# Designing a minibinder for a Streptomyces pentapeptide repeat protein

How does a helical binder grip a surface made mostly of loops, where oily side chains lie among charged ones? It has to cover the nonpolar patches without cutting the charges off from water or a partner. That is the problem posed by this site on a pentapeptide repeat-containing protein from Streptomyces.

Target sequence, possibly a single domain: MFLSAADLRAADLRGVVMKGSILSTADMCGAWLADARCDGAVMYRVDLRGAILNDATFVETMLDGADLRETSGLTAQQFASAFIDAETRLPDDLAHDPWVAARLTDCIAWAEGNHTKRCPPPTPRPQLPTSASM

Starting minibinder, 91 residues: MSLLSRGFSKEDVEAAKRLSRRLYNRMKHGDLPEPALRFYIRFMSILFGPRAERIVREIRRYMEDRSLSDEEYGERIARSIKRLLRMLEAA

Backbone model:
């Protein structure tokens, strides 16, 4: 579905399947997206500030330049397979998350013409040392 | 007629370019993601209308041609994507 620049502020989109949708620059501030399936959608520079994203999926979603500040329900795992860039704005807890940072690094490397990568894989969770492994 | 004069924004064109480059790389390296390709040709048809019809029909024909090896399929689709990307770059 073509929804570029759409006004979807505070829209009830719970459980909506947006696979194959084009939402470039859509205003989705405060939208209700719990359980929404955004996999493979183009969400380039969408405004999602204040959106509710519990259990939404973003597998291979283009989130370059998206504004995700003040969202609720987001986890680092939701970004492991998403495409993000340096302009993607994240809520404070995810802006410092090492898994999200690792994903951004992978996305930047792939976008800069790393021709040996076939597909941007899910970024694995960074392994942290534990006292048991010492 | 430019894509901007048809009411598509610079952001729509840039998203399409990014999608085209990603899909080109996938086809060139043997990752043959048919659902992503079906979405892609729909997006190109929305953007270009009749101007893309010949290339979109060509891609569909390759997707349905059981006589193509995976290598031939990937190379031909990648070439068609590159032509669509050139159209986006001229837009």
């Amino acid at each position: 579905m073509f929804l570029s620049a759409a006004d979807l502020r505070a829209a009830d989109l719970r459980g909506v399947v947006m696979k194959g949708s084009i939402l470039s620059t859509a205003d989705m501030c405060g939208a209700w997206l719990a359980d929404a399936r955004c996999d493979g959608a183009v969400m380039y520079r969408v405004d999602l500030r204040g959106a509710i994203l519990n259990d939404a999926t973003f597998v291979e979603t283009m989130l370059d330049g998206a504004d995700l500040r003040e969202t609720s329900g987001l986890t680092a795992q939701q970004f492991a397979s998403a495409f993000i860039d340096a302009e993607t704005r994240l809520p404070d807890d995810l802006a410092h998350d090492p898994w999200v940072a690792a994903r951004l690094t992978d996305c930047i490397a792939w976008a800069e013409g790393n021709h040996t990568k076939r597909c941007p894989p899910p970024t694995p969770r960074p392994q942290l040392p534990t006292s048991a492994s010492m | 007629m430019s894509l901007l004069s048809r009411g598509f924004s610079k952001e729509d064109v840039e998203a399409a370019k990014r999608l085209s480059r990603r899909l080109y790389n996938r086809m060139k390296h043997g990752d043959l993601p048919e659902p992503a390709l079906r979405f892609y040709i729909r997006f190109m048809s929305i953007l270009f209308g009749p101007r893309a019809e010949r290339i979109v029909r060509e891609i569909r024909r390759y997707m349905e041609d059981r006589s193509l090896s995976d290598e031939e399929y990937g190379e031909r689709i990648a070439r068609s994507i590159k032509r669509l990307l050139r159209m986006l770059e001229a837009a």

Every structure and outcome here is a computational prediction, and none comes from an assay.

The binder's first helix runs across the target's Y44, M62 and F83 and forms salt bridges with nearby charges. Its second helix lies against the target's G20, I22 and V42. Each variant changes the binder and is compared with the best design so far.

1. What does F8W+E14I do? The predicted effect is strongly negative. The binder's F8, in a loop, rests against the target's F2, and its E14, in the first helix, against the target's Y44. The variant has no reliable docked arrangement, so either the bulkier ring or the lost acid could be responsible.

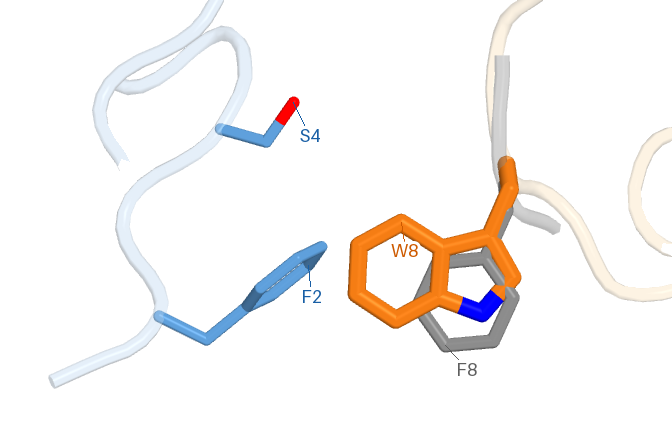
F8W laid onto the earlier design's pose near the target's F2 and S4, with the old side chain gray, the new one orange and target residues blue. Only one of the repeated predictions is pictured each time, with dashes for its possible hydrogen bonds; the text counts only contacts that most of the models share.

2. How does A15L fare in the first helix? Predicted affinity decreases sharply. The binder's A15 sits against the target's Y44, and with leucine the model cannot settle on a placement. Alanine's methyl group probably fills all the room available.

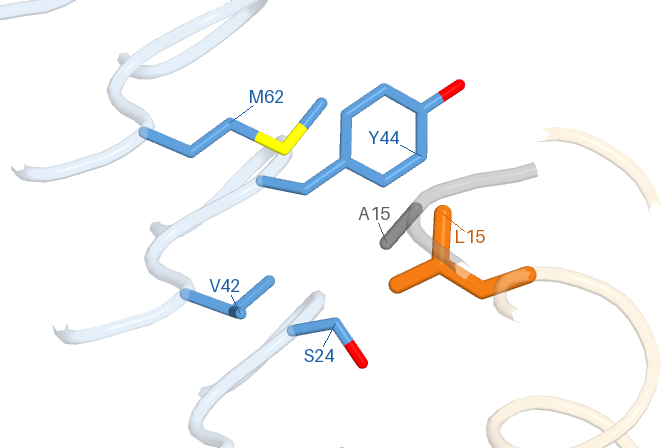
A15L with the target's S24, V42, Y44 and M62.

3. What about F43R in the second helix? It is predicted to diminish binding greatly. The binder's F43 leans on the target's I22, while the arginine variant docks without confidence. A likely cause is the cost of putting a charge against a hydrocarbon side chain.

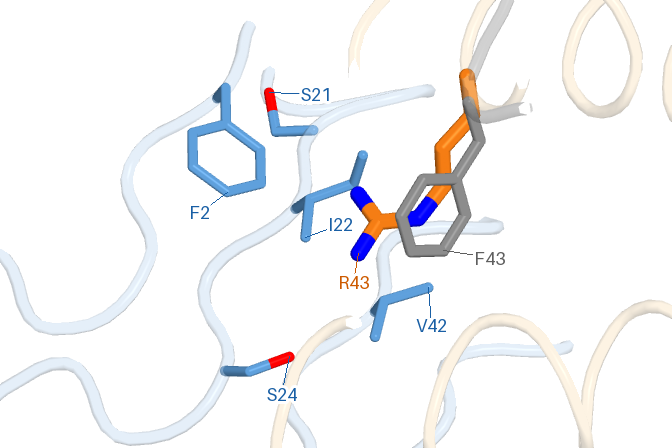
F43R laid onto the earlier design's pose, near the target's F2, I22 and V42.

4. What happens with E11P? The predicted effect is about neutral, and the change is not kept. Like glutamate, proline touches the target's T25 and Y44, but it gives up the salt bridge to the target's R45. New hydrogen bonds from the binder's D12 and N25 may compensate. Proline is also easier to accommodate near the start of a helix, as here.

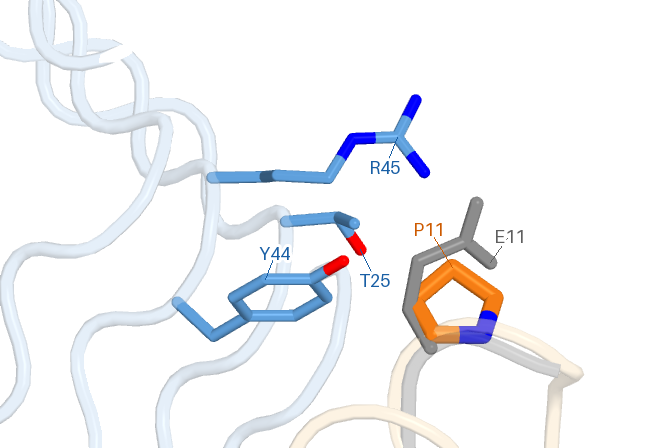
E11P with the target's T25, Y44 and R45.

5. Does L32Y, in the loop after the first helix, make a difference? It is predicted to boost binding and becomes the best design so far. Neither side chain holds a steady contact with the target in these models. Elsewhere, the binder's N25 gains a hydrogen bond to the backbone of the target's W110, while the binder's R22 leaves that residue. Any benefit appears indirect.

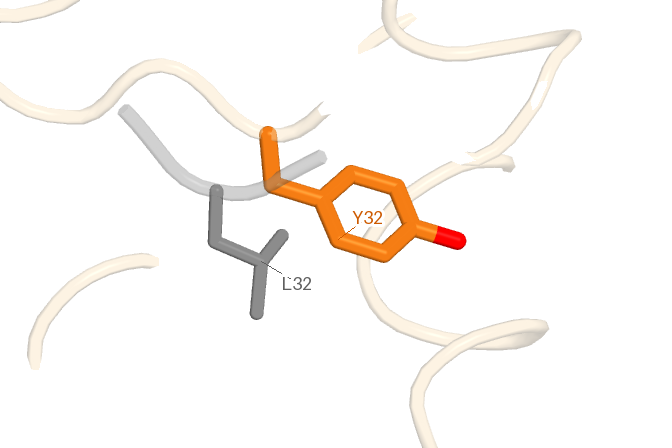
L32Y, with no target residue close enough to draw.

6. How does S9Y+E14M compare? It is inferior by the score. The binder's loop residue S9 only grazes the target's S4, whereas tyrosine lies against both S4 and A5. Methionine at binder position 14 still meets the target's Y44. The added contact does not explain the decline, and the two changes cannot be judged separately.

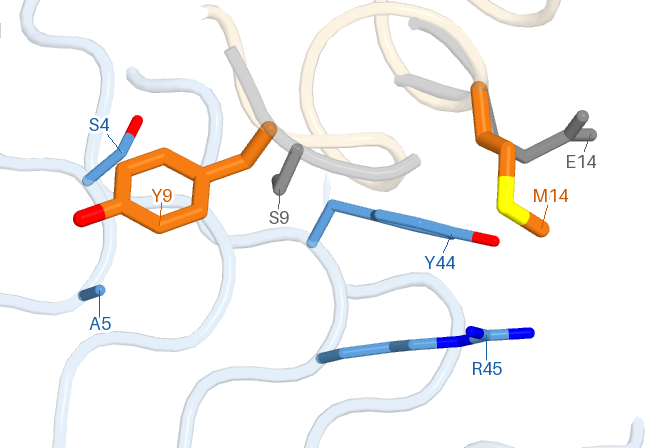
S9Y+E14M with the target's S4, A5, Y44 and R45.

7. What comes of L19T+F39W? Predicted affinity falls steeply, and no dependable complex emerges. The binder's L19, in the first helix, brushes the target's M62, and its F39, in the second, covers the target's G20, I22 and V42. Threonine is less suited to helices and tryptophan needs more room, so either could be at fault.

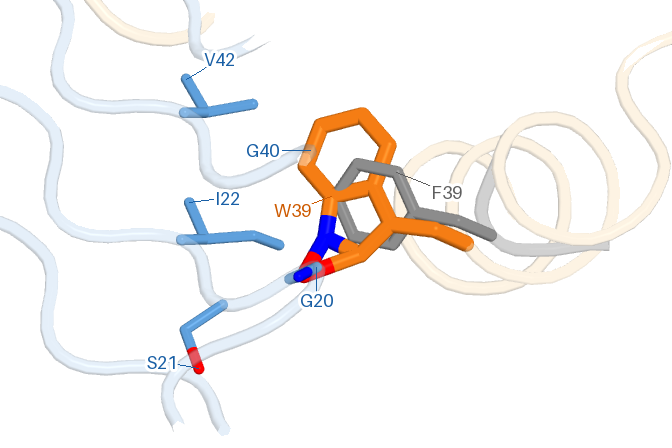
F39W with the target's G20, I22, G40 and V42.

8. And F39Y+S80N? The predicted effect is positive, and both changes carry forward. The ring at binder position 39 trades the target's I22 and V42 for K19 and G40, keeping G20. Meanwhile the binder's F43 picks up the target's V42, and its L19 settles on the target's M62. Tyrosine's hydroxyl may suit this more polar spot. Binder position 80, in the fourth helix, has no steady target contact, but its contribution is not tested separately.

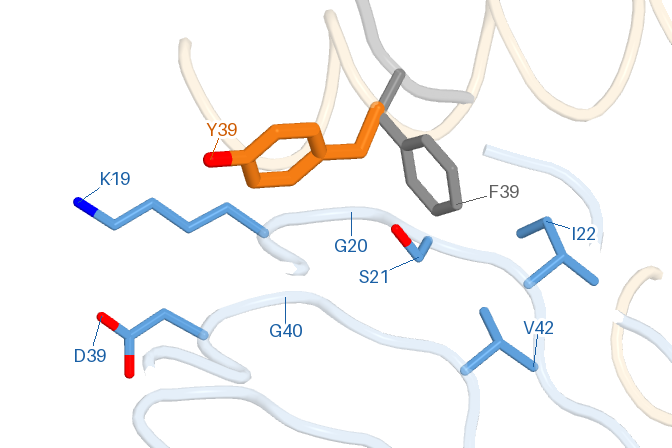
F39Y with the target's K19, G20, I22, G40 and V42.

9. Does R18K matter in the first helix? Predicted affinity increases, making this the best design so far. Lysine keeps arginine's contact with the target's Y44 and its salt bridges to D64 and D85, and also reaches the target's M62. The binder's A15 now touches M62 too, while its E14 hydrogen-bonds to Y44 and takes over the R45 salt bridge from the binder's E11. The smaller charged group may let the helix sit more snugly.

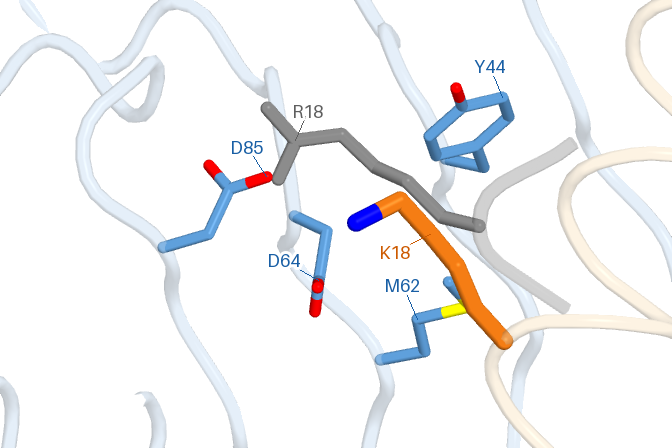
R18K with the target's Y44, M62, D64 and D85.

10. What does Y39L do? It is far inferior by the score. Leucine retains the target's G20 and G40 but loses its K19 and D39. The binder's E14 and A15 also lose their newly gained contacts. Glycines leave backbone exposed, and a flat ring of suitable size probably covers it better than a branched side chain.

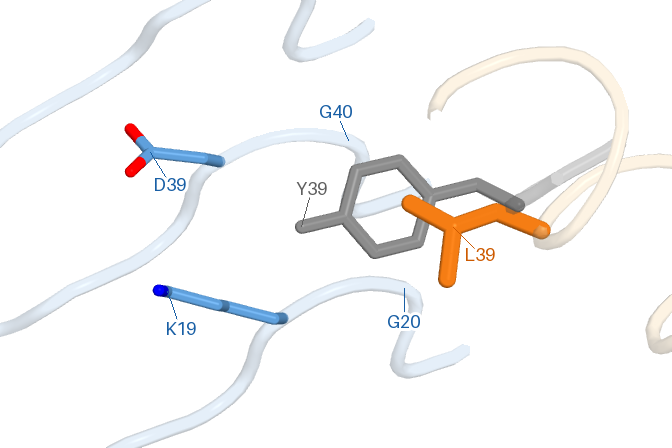
Y39L with the target's K19, G20, D39 and G40.

11. How does F8Y fare? It is predicted to diminish binding substantially. Both rings rest on the target's F2, so the contacts leave the loss unexplained. One possibility, consistent with the earlier tryptophan variant, is that this spot tolerates little extra bulk or polarity.

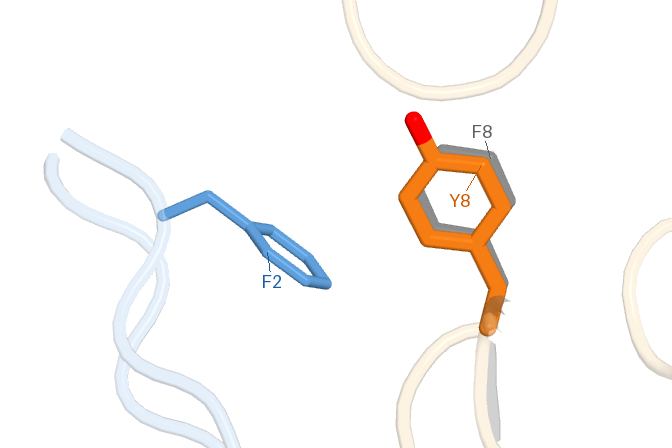
F8Y with the target's F2.

12. What about I55V+K82E? Predicted affinity is essentially unchanged, and the pair is set aside. These positions, in the binder's third and fourth helices, have no lasting contact with the target before or after. That fits the indifference to a smaller side chain and a reversed charge.

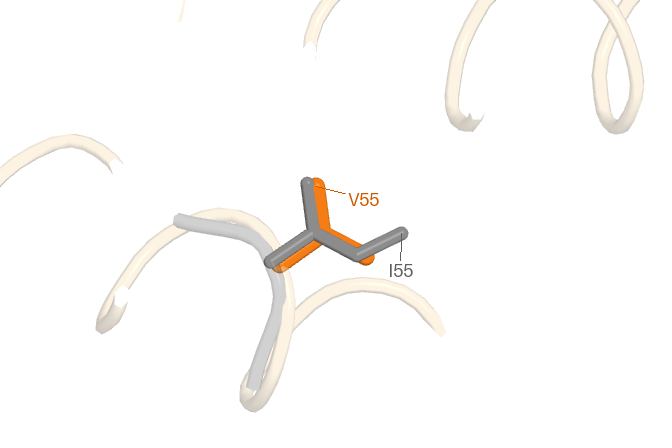
I55V, with no target residue close enough to draw.

13. What follows from R22M in the first helix? The predicted effect is large and negative. The binder's R22 forms a salt bridge with the target's D64 and lies against its F83. The methionine variant has no convincing docked structure. Methionine offers a long nonpolar chain but no charge, which suggests that the salt bridge matters.

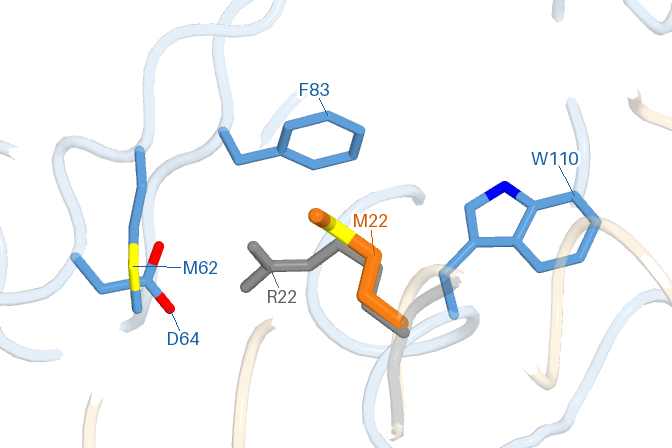
R22M laid onto the earlier design's pose, near the target's M62, D64, F83 and W110.

14. How does E11R compare? Predicted affinity decreases drastically. The binder's E11 touches the target's T25 and Y44, but with arginine the docking becomes uncertain. Since proline is tolerated here, losing the acid is an unlikely explanation. Repulsion from the target's nearby R45 is more plausible.

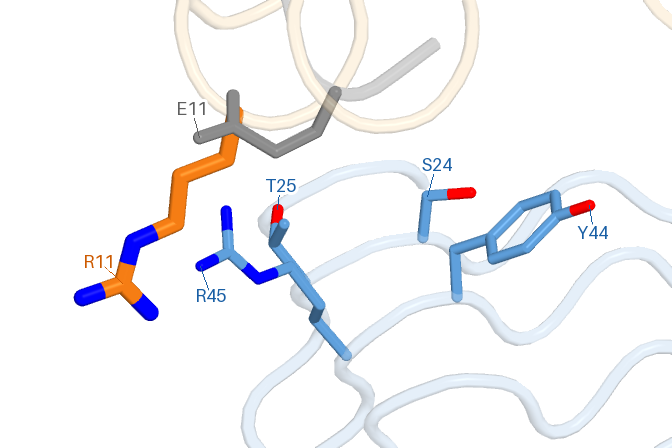
E11R with the target's S24, T25, Y44 and R45.

15. What does V13I+R66P bring? It is predicted to diminish binding. Binder position 13, in the first helix, has no steady target contact either way. The binder's loop residue R66 hydrogen-bonds to the backbone of the target's P126, whereas proline only skims the target's R125 and L128. The lost bond or a stiffer loop may be the cost, though V13I could contribute.

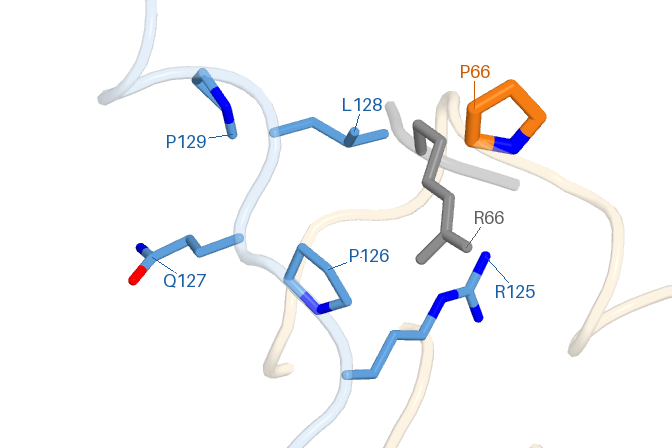
R66P with the target's R125, P126 and L128.

16. And E11Y? The predicted effect is roughly neutral, so glutamate stays. Tyrosine keeps the target's T25 and Y44 and adds contact with its R45, while the binder's E14 loses its salt bridge to that arginine. Gain and loss may cancel. Evidently a large uncharged side chain can fit here.

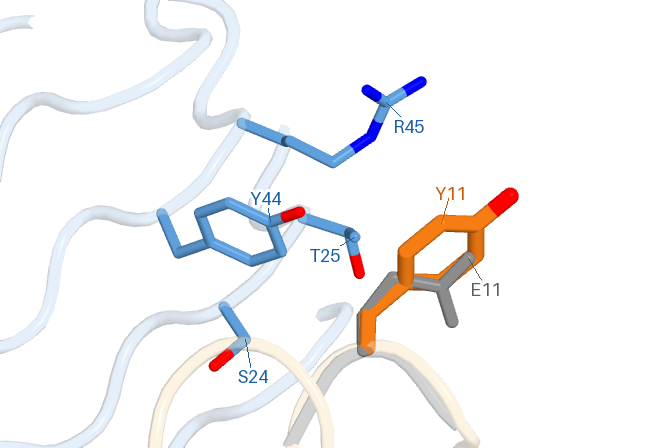
E11Y with the target's T25, Y44 and R45.

17. What happens with Y32L+D70E? It is about level by the score and is not adopted. By now the binder's Y32 shares a backbone hydrogen bond with the target's T123 and lies on its P124 and R125. Leucine only grazes R125. In the fourth helix, D70E loses the salt bridge to R125, and the binder's D31 and E34 also let go of this target segment. These contacts seem dispensable here, which leaves the earlier gain from L32Y poorly explained.

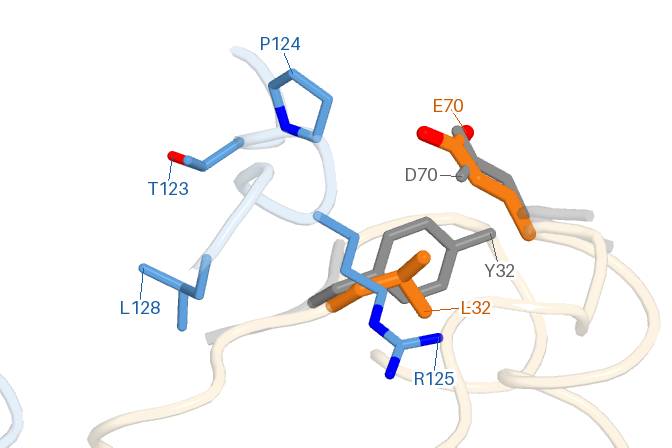
Y32L+D70E with the target's T123, P124, R125 and L128.

The best design overall is variant 9, which carries R18K+L32Y+F39Y+S80N. It is far superior to the start by the score, and its interface is modelled with confidence.

Final sequence: MSLLSRGFSKEDVEAAKKLSRRLYNRMKHGDYPEPALRYYIRFMSILFGPRAERIVREIRRYMEDRSLSDEEYGERIARNIKRLLRMLEAA

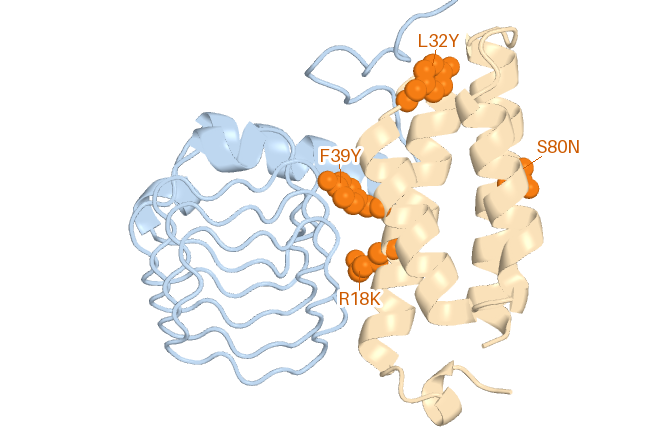
The final complex, with the target pale blue, the binder pale orange and side chains that differ from the start as orange spheres.

What does this target want from a binder? Along the first helix, the predictions favor small alanine at position 15 against the target's Y44 and M62, and positive charges facing its acids: lysine at 18 for D64 and D85, and arginine at 22 for D64. Glutamate at 14 suits the target's Y44 and R45, although it is never changed alone.

They also favor aromatic rings on the target's nonpolar and glycine-rich patches: phenylalanine at binder position 8 for F2, phenylalanine at 43 for I22 and V42, and tyrosine at 39 over G20 and G40. Binder position 11 accepts glutamate, proline or tyrosine, and the evidence for particular contacts with the target's proline-rich tail is mixed.

The predictions argue against extra bulk at binder positions 8 and 15, arginine at 11 or 43, leucine at 39, and removing the charge at 22.